Biochemist: The target is a 4-vinyl reductase (4VR) domain-containing protein from Thermofilum: MWNVENAIKRNANVYHVYIACMIAKFRELGLVNYGVIKGAAEATGRCTADYFLAHGLKPSSVEDAIVALNEITGFTDEVKVDYRDGVLEVRMHRDSCRICPRMVGGLELPGAACPNVGYIKGFVEGLGLAKLEDFAREKGEEPVTKDGEYCVIRYVVKEASAPVKEEKAVAARRV

The starting design is a 63-residue minibinder: HKLTKEEKKEKKEKAIELFEEFLNEAYQGLIDIKLGLDKLTKEEQFERGKKMHEKFEKKLDKI

Predicted starting complex, target first:
Amino acid sequence: MWNVENAIKRNANVYHVYIACMIAKFRELGLVNYGVIKGAAEATGRCTADYFLAHGLKPSSVEDAIVALNEITGFTDEVKVDYRDGVLEVRMHRDSCRICPRMVGGLELPGAACPNVGYIKGFVEGLGLAKLEDFAREKGEEPVTKDGEYCVIRYVVKEASAPVKEEKAVAARRV
Amino acid sequence: HKLTKEEKKEKKEKAIELFEEFLNEAYQGLIDIKLGLDKLTKEEQFERGKKMHEKFEKKLDKI
């Protein structure tokens, strides 16, 4: 049963709620596993990247891309991106996340369900900024963890073709 | 009654295809609203989302 109170508190629109609820429903019916959620979200992220490129929206760094992704989707109130030693860390404010299959969609089955692991990967790769591999898959850990007020996703950056939070990085949109 | 191995595989493949269609369509709707590319009123946006939900519920029932 989806959580109307959380959706209202988080200021979710109809599409946020729909994403959360339908992921929860497909999982509860046993129709998809997390690998399918991740793969479908990755393909969707590539479509979003194609949309950005078709409209001349070209973030110059992985950090800027992920911030822009949240600005266009509004999935949470705050995203923090940090990159150190080949590991990209994306922190997303947990209690304002509007697309959470568990907290908004009402998913009760255990296990990962967050679409952002795949969605962010597909978007960043689709923009040609880097190759991202799920840190948790390589380390045998949970794909999304909780750290205080944030849901945290980590990626290993494999093939960076643009700077990620470097002192001399230049934003493509400086005009 | 019990489904054959081939019938179970077909249902799984249909479910995955439906899920991929749903996710892509829902995210596109979300993006269109946030970019202001959708000229619909708030009421029209809600009705569009409701129709999308009904469409996918009907498709899901057939699986």
């Amino acid at each position: 049963m989806w959580n109307v109170e959380n959706a209202i508190k988080r200021n979710a629109n109809v599409y946020h709620v729909y994403i959360a609820c339908m992921i929860a429903k497909f999982r509860e019916l046993g129709l998809v596993n997390y690998g399918v959620i991740k793969g479908a979200a990755e393909a969707t992220g590539r479509c979003t990247a194609d949309y950005f490129l078709a409209h001349g929206l070209k973030p110059s760094s992985v950090e800027d891309a992920i911030v822009a992704l949240n600005e266009i989707t509004g999935f949470t109130d705050e995203v923090k991106v940090d990159y150190r030693d080949g590991v990209l860390e994306v922190r997303m404010h947990r209690d304002s996340c509007r697309i959470c299959p568990r907290m908004v969609g009402g998913l009760e089955l255990p296990g990962a369900a967050c679409p952002n692991v795949g969605y962010i990967k597909g978007f960043v790769e689709g923009l040609g900024l880097a190759k991202l591999e799920d840190f948790a898959r390589e380390k045998g850990e949970e794909p999304v963890t909780k750290d205080g007020e944030y849901c945290v996703i980590r990626y290993v950056v494999k093939e960076a073709s643009a700077p990620v939070k470097e002192e001399k990085a230049v934003a493509a949109r400086r005009v | 009654h019990k489904l054959t191995k081939e019938e179970k595989k077909e249902k799984k493949e249909k479910a995955i295809e439906l899920f991929e269609e749903f996710l892509n369509e829902a995210y596109q709707g979300l993006i269109d609203i946030k970019l202001g590319l959708d000229k619909l009123t708030k009421e029209e946006q809600f009705e569009r989302g409701k129709k999308m939900h009904e469409k996918f519920e009907k498709k899901l029932d057939k699986i």

How does it sit?

Structural biologist: Its first helix lays F19, F22, L23, Y27, L30 and I31 along a largely hydrophobic, helical target surface. The second covers target Y15, Y18, K25 and F26. Every structure and effect here comes from a computer prediction of the interface, not from measurement.

Biochemist: Would L37N with F56Y be a step backward for this binder?

Structural biologist: No, predicted binding stands still. In the binder's loop, N37 trades packing against target Y51 for a hydrogen bond, while second-helix Y56 only grazes target Y18, which phenylalanine rested on. The start remains our reference, the best design so far.

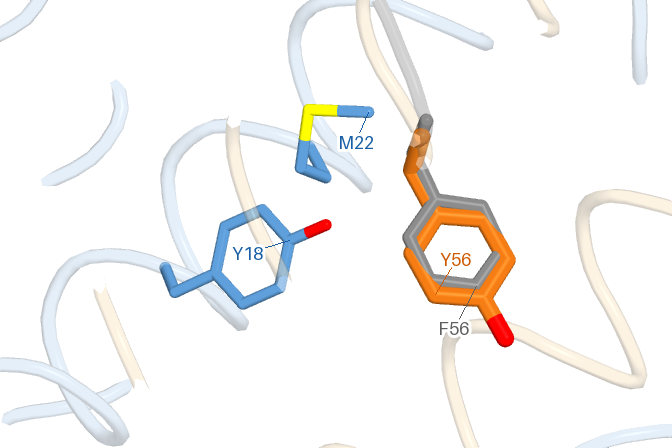
F56Y near target Y18 and M22, with the old side chain gray, the new one orange and target residues blue. The close-ups each come from a single predicted structure, whose polar contacts are dashed; the text goes by what most predictions agree on, which may be fewer bonds.

Biochemist: Rank A26W, Q45W and L60G together against the reference: which binds more strongly?

Structural biologist: The reference, by prediction. Binder W26 additionally reaches target Y15 and M22, but W45 finds no lasting partner and G60 gives up target K25 and F26. Lost packing may outweigh the gain.

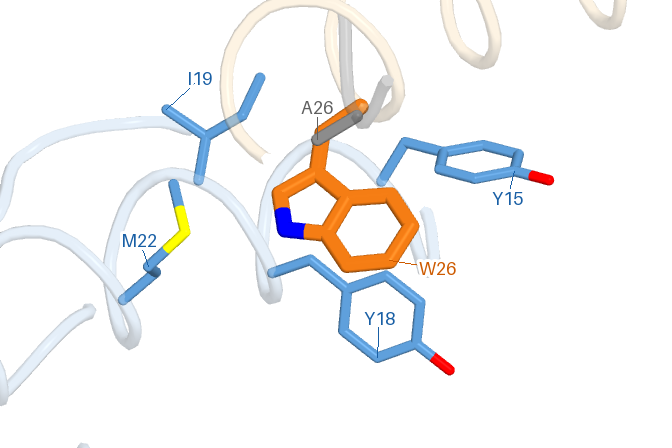
A26W beside target Y15, Y18, I19 and M22.

Biochemist: What happens to affinity with E20K, G29S and I31P?

Structural biologist: Predicted affinity falls. Binder K20 keeps target A40, S29 meets target Y15, and P31 exchanges target T48 for I72. Proline lacks a backbone NH, so it may unsettle the first helix.

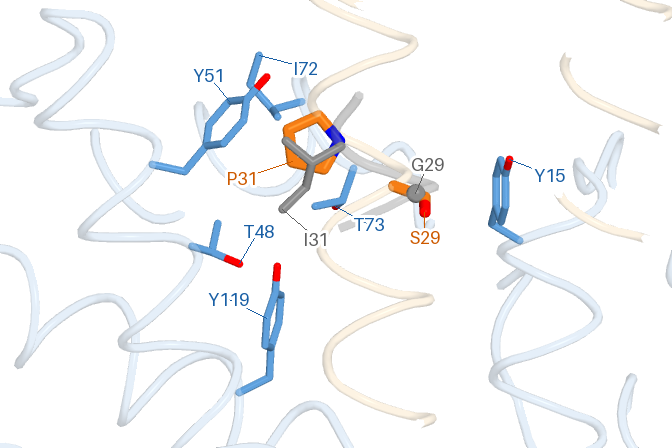
I31P and G29S near target Y15, T48, Y51 and I72.

Biochemist: A basic question: what do F19L, N24I and H53F do to affinity?

Structural biologist: They raise it in the prediction, making this the new reference. Binder L19 releases target I23 but keeps its other partners. I24 packs against target T44 and C47, which asparagine only skimmed, and F53 spans target Y18 and now M22. Better hydrophobic coverage probably helps, though no edit is isolated.

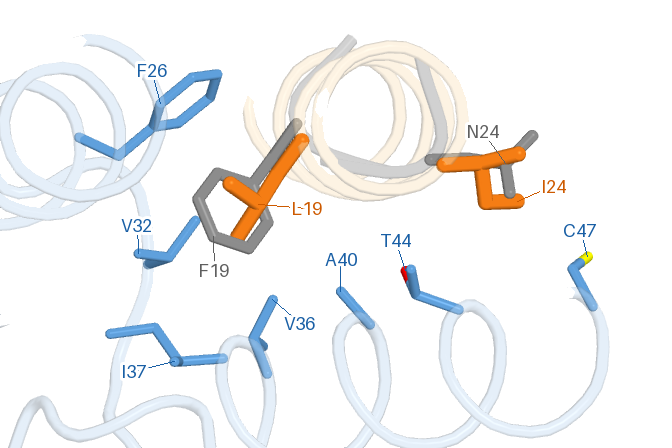
F19L and N24I among target F26, V32, I37, T44 and C47.

Biochemist: Would F46D with E57M be a step backward?

Structural biologist: No, a predicted step forward, and both join the reference. On the second helix, D46 retains target V14, while M57 swaps a salt bridge to target K25 for packing on target M22. The backbone of binder G49 also gains a hydrogen bond to target Y15. Nonpolar contact may suit this patch, but either edit could be responsible.

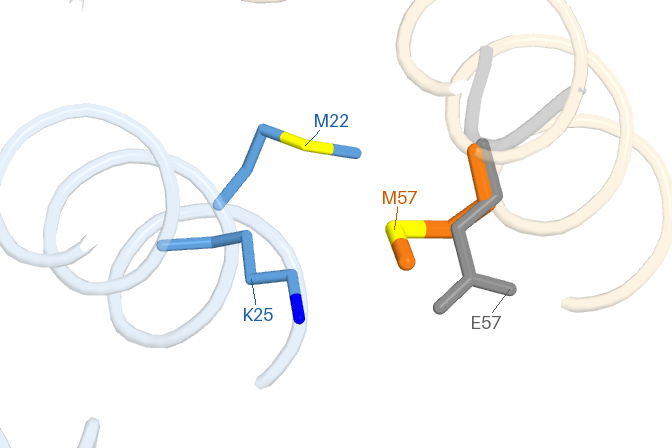
E57M beside target M22 and K25.

Biochemist: Which binds more strongly, L30H with G49A or the reference?

Structural biologist: Neither; they are predicted to be equivalent, so the reference stays. Binder H30 hydrogen-bonds to target N13 but leaves target I19. A49 packs against target Y15 and Y18 in place of the backbone hydrogen bond. These trades may cancel.

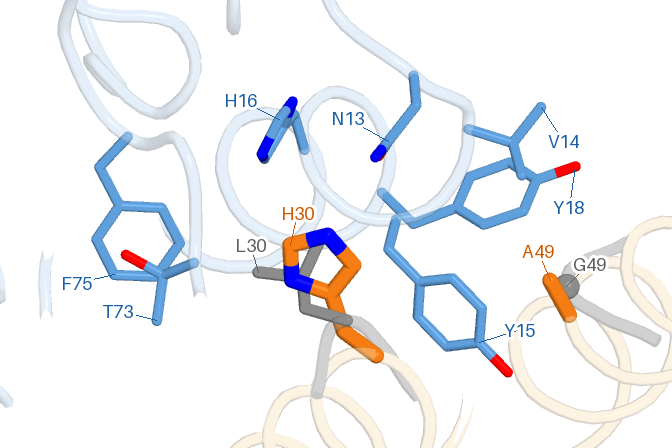
L30H and G49A near target N13, Y15, H16 and Y18.

Biochemist: What happens when L30H comes with K34R?

Structural biologist: Computed affinity falls. Binder H30 hydrogen-bonds to target N13, H16 and the T73 backbone, and R34 adds bonds to the backbone of target E71 and I72. Binder R48, however, loses its bond to target Y15. The new polar contacts may not repay the cost of shedding water.

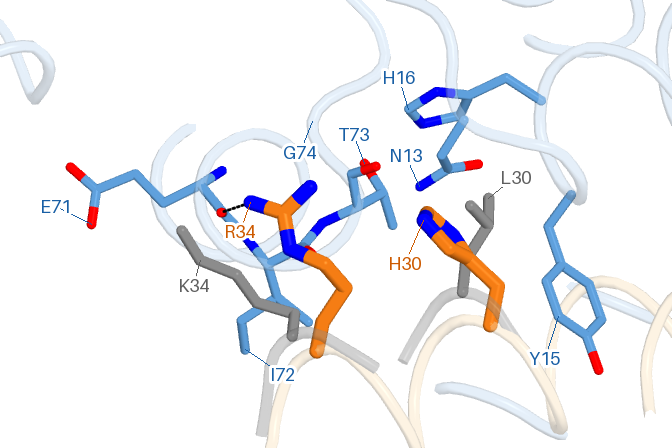
L30H and K34R near target N13, H16, E71, I72 and T73.

Biochemist: What do L23M, G49V and F53H do to affinity?

Structural biologist: They are expected to reduce it. Binder M23 loses target I23 and T44, and H53 loses target M22 despite gaining a hydrogen bond. V49 replaces its bond to target Y15 with packing. Thinner hydrophobic coverage at binder positions 23 and 53 is a plausible cause.

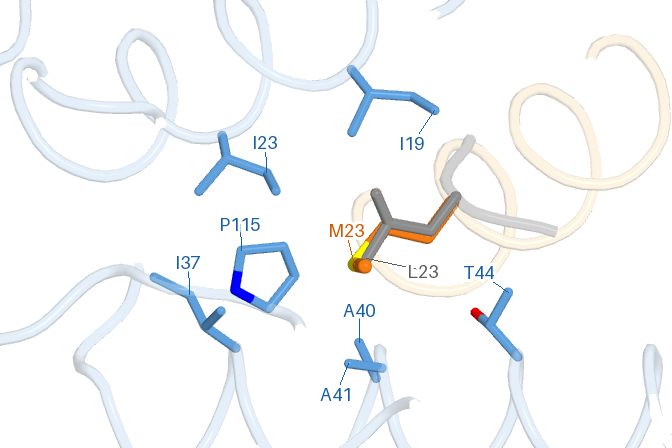
L23M among target I23, A40, A41 and T44.

Biochemist: Would F22Y with M57Y be a step backward?

Structural biologist: Yes, predicted binding worsens greatly. Binder Y22 loses target I19, and Y57 leaves target M22 to merely brush K25. These nonpolar spots may accommodate tyrosine's hydroxyl or bulk poorly.

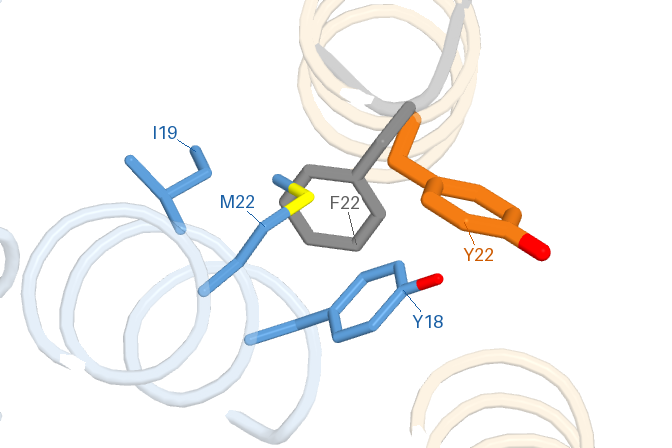
F22Y beside target Y18, I19 and M22.

Biochemist: How does L19F with D46F rank against the reference?

Structural biologist: The reference is predicted to bind far more strongly. Binder F19 regains target I23 and F46 keeps target V14, but binder A15, L23 and G49 lose target F26, T44 and Y15, respectively. The larger residue at 19 may keep its neighbours from settling.

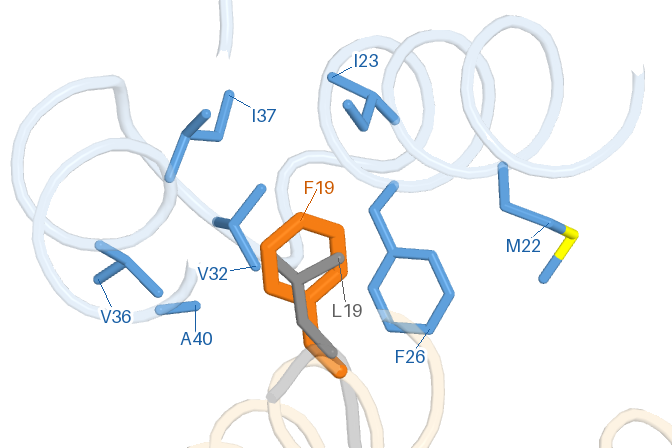
L19F among target I23, F26, V32, I37 and A40.

Biochemist: What happens to affinity with I31V and L60F?

Structural biologist: Modelled affinity falls. The shorter binder V31 loses target T48, while F60 adds target K25 and L31. Perhaps extra contact at the edge cannot replace that first-helix packing.

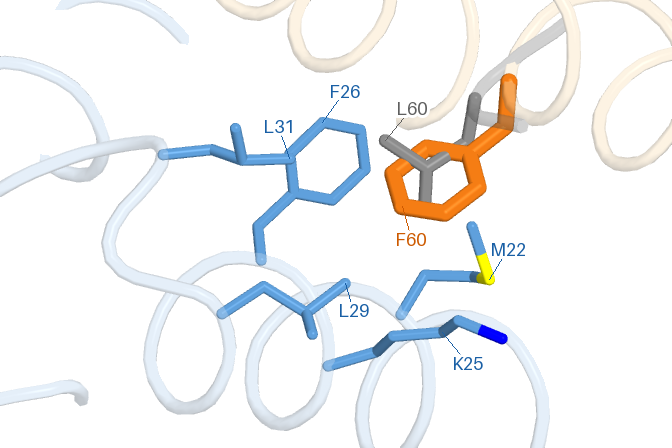
L60F beside target K25, F26, L29 and L31.

Biochemist: What do I31L, Q45N and G49A do to affinity?

Structural biologist: They leave predicted affinity about level, and the reference stands. Binder L31 preserves contact with target T48, Y51 and I72, suggesting leucine is an adequate substitute. N45 stays marginal, and A49 again trades a hydrogen bond for packing.

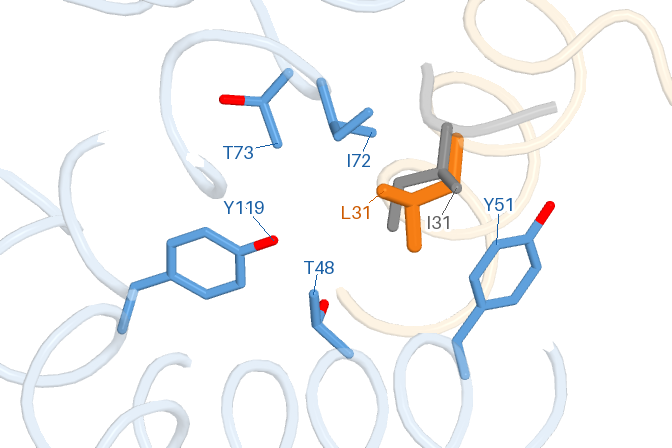
I31L beside target T48, Y51 and I72.

Biochemist: Would L19F with E20I be a step backward?

Structural biologist: Yes, a large one for predicted binding. Binder F19 again reaches target I23 as A15 loses target F26, and I20 keeps target A40 but drops A43. Binder G49 and L60 lose contacts too, hinting at a wider shift.

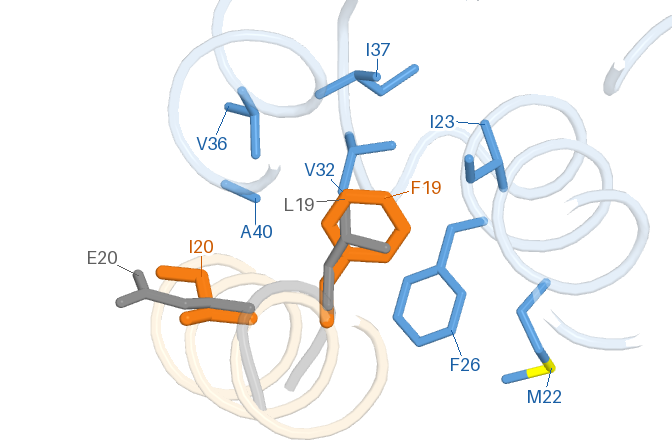
L19F and E20I near target I23, F26, V36 and A40.

Biochemist: Which binds more strongly, the reference or a variant with I31L, K34I and L60R?

Structural biologist: The reference, by a wide predicted margin. The variant cannot be placed reliably, so contacts offer no explanation. Since I31L was tolerated in an earlier trial, suspicion falls on K34I, where lysine lay against target I72, or L60R, which puts charge where leucine met target F26 and L29.

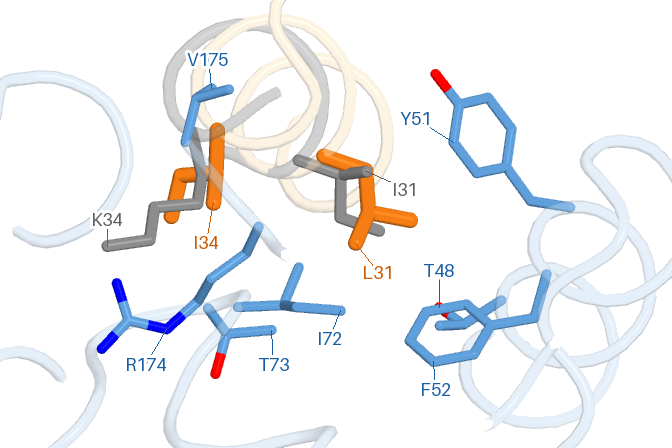
I31L and K34I with target T48, Y51 and I72.

Biochemist: What happens with L19F, I24N and G29S?

Structural biologist: Computed affinity falls sharply. Binder F19 gains target I23 and S29 settles on target Y15, but N24 scarcely reaches target T44 and C47. Binder A15, E20 and L23 also shed contacts, suggesting a poorly seated first helix.

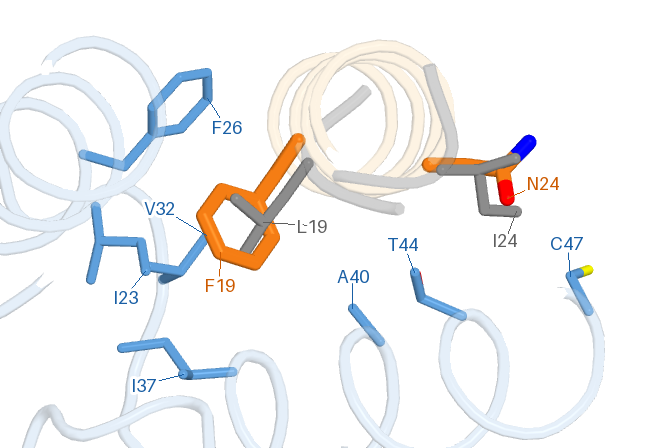
L19F and I24N near target I23, F26, T44 and C47.

Biochemist: What do L19F and F53H do to affinity?

Structural biologist: They reduce it greatly in the prediction. Binder H53 gives up target M22, and although F19 adds target I23, binder A15 and L23 lose target F26 and T44. Crowding at 19 is again plausible.

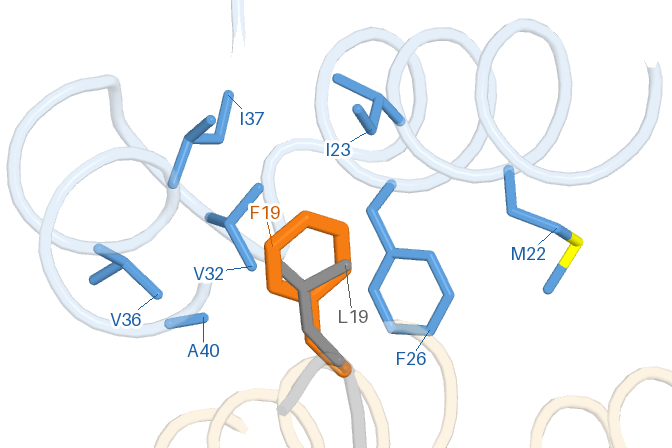
L19F beside target M22, I23, F26 and I37.

Biochemist: Which design is best overall?

Structural biologist: The one carrying F19L, N24I, F46D, H53F and E57M. It has a confidently modelled interface and is predicted to bind far better than the start: HKLTKEEKKEKKEKAIELLEEFLIEAYQGLIDIKLGLDKLTKEEQDERGKKMFEKFMKKLDKI

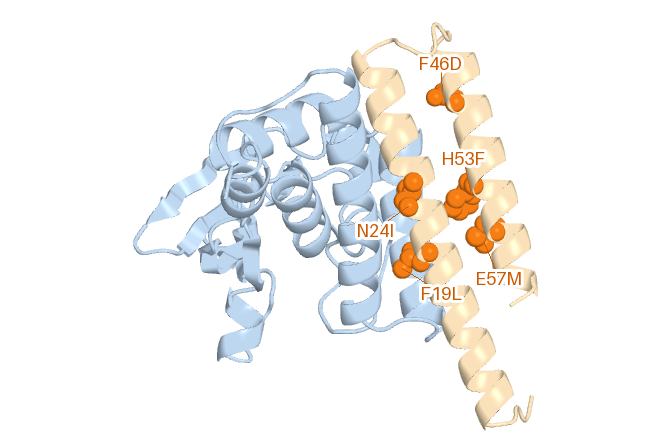
The whole final complex, with the target pale blue, the binder pale orange and side chains that differ from the start as orange spheres.

Biochemist: So what does this target want from a binder?

Structural biologist: The predictions favor hydrophobic side chains sized to fit. On the binder's first helix, that means leucine at 19 and 23, aromatic F22 and Y27, isoleucine at 24, and isoleucine or leucine at 31. On the second, they favor F53 and M57 over target M22, and L60 against target F26 and L29. Aspartate is accepted at binder position 46, and glycine or alanine at 49.

Above all, they argue against restoring binder F19: every trial that does so fares far worse, though always alongside other edits. They also discourage proline at 31, tyrosines at 22 and 57, and polar replacements at 24, 53 and 60, again judging from combined edits. Added bulk or hydrogen bonds seem to offer little when neighbouring packing is lost.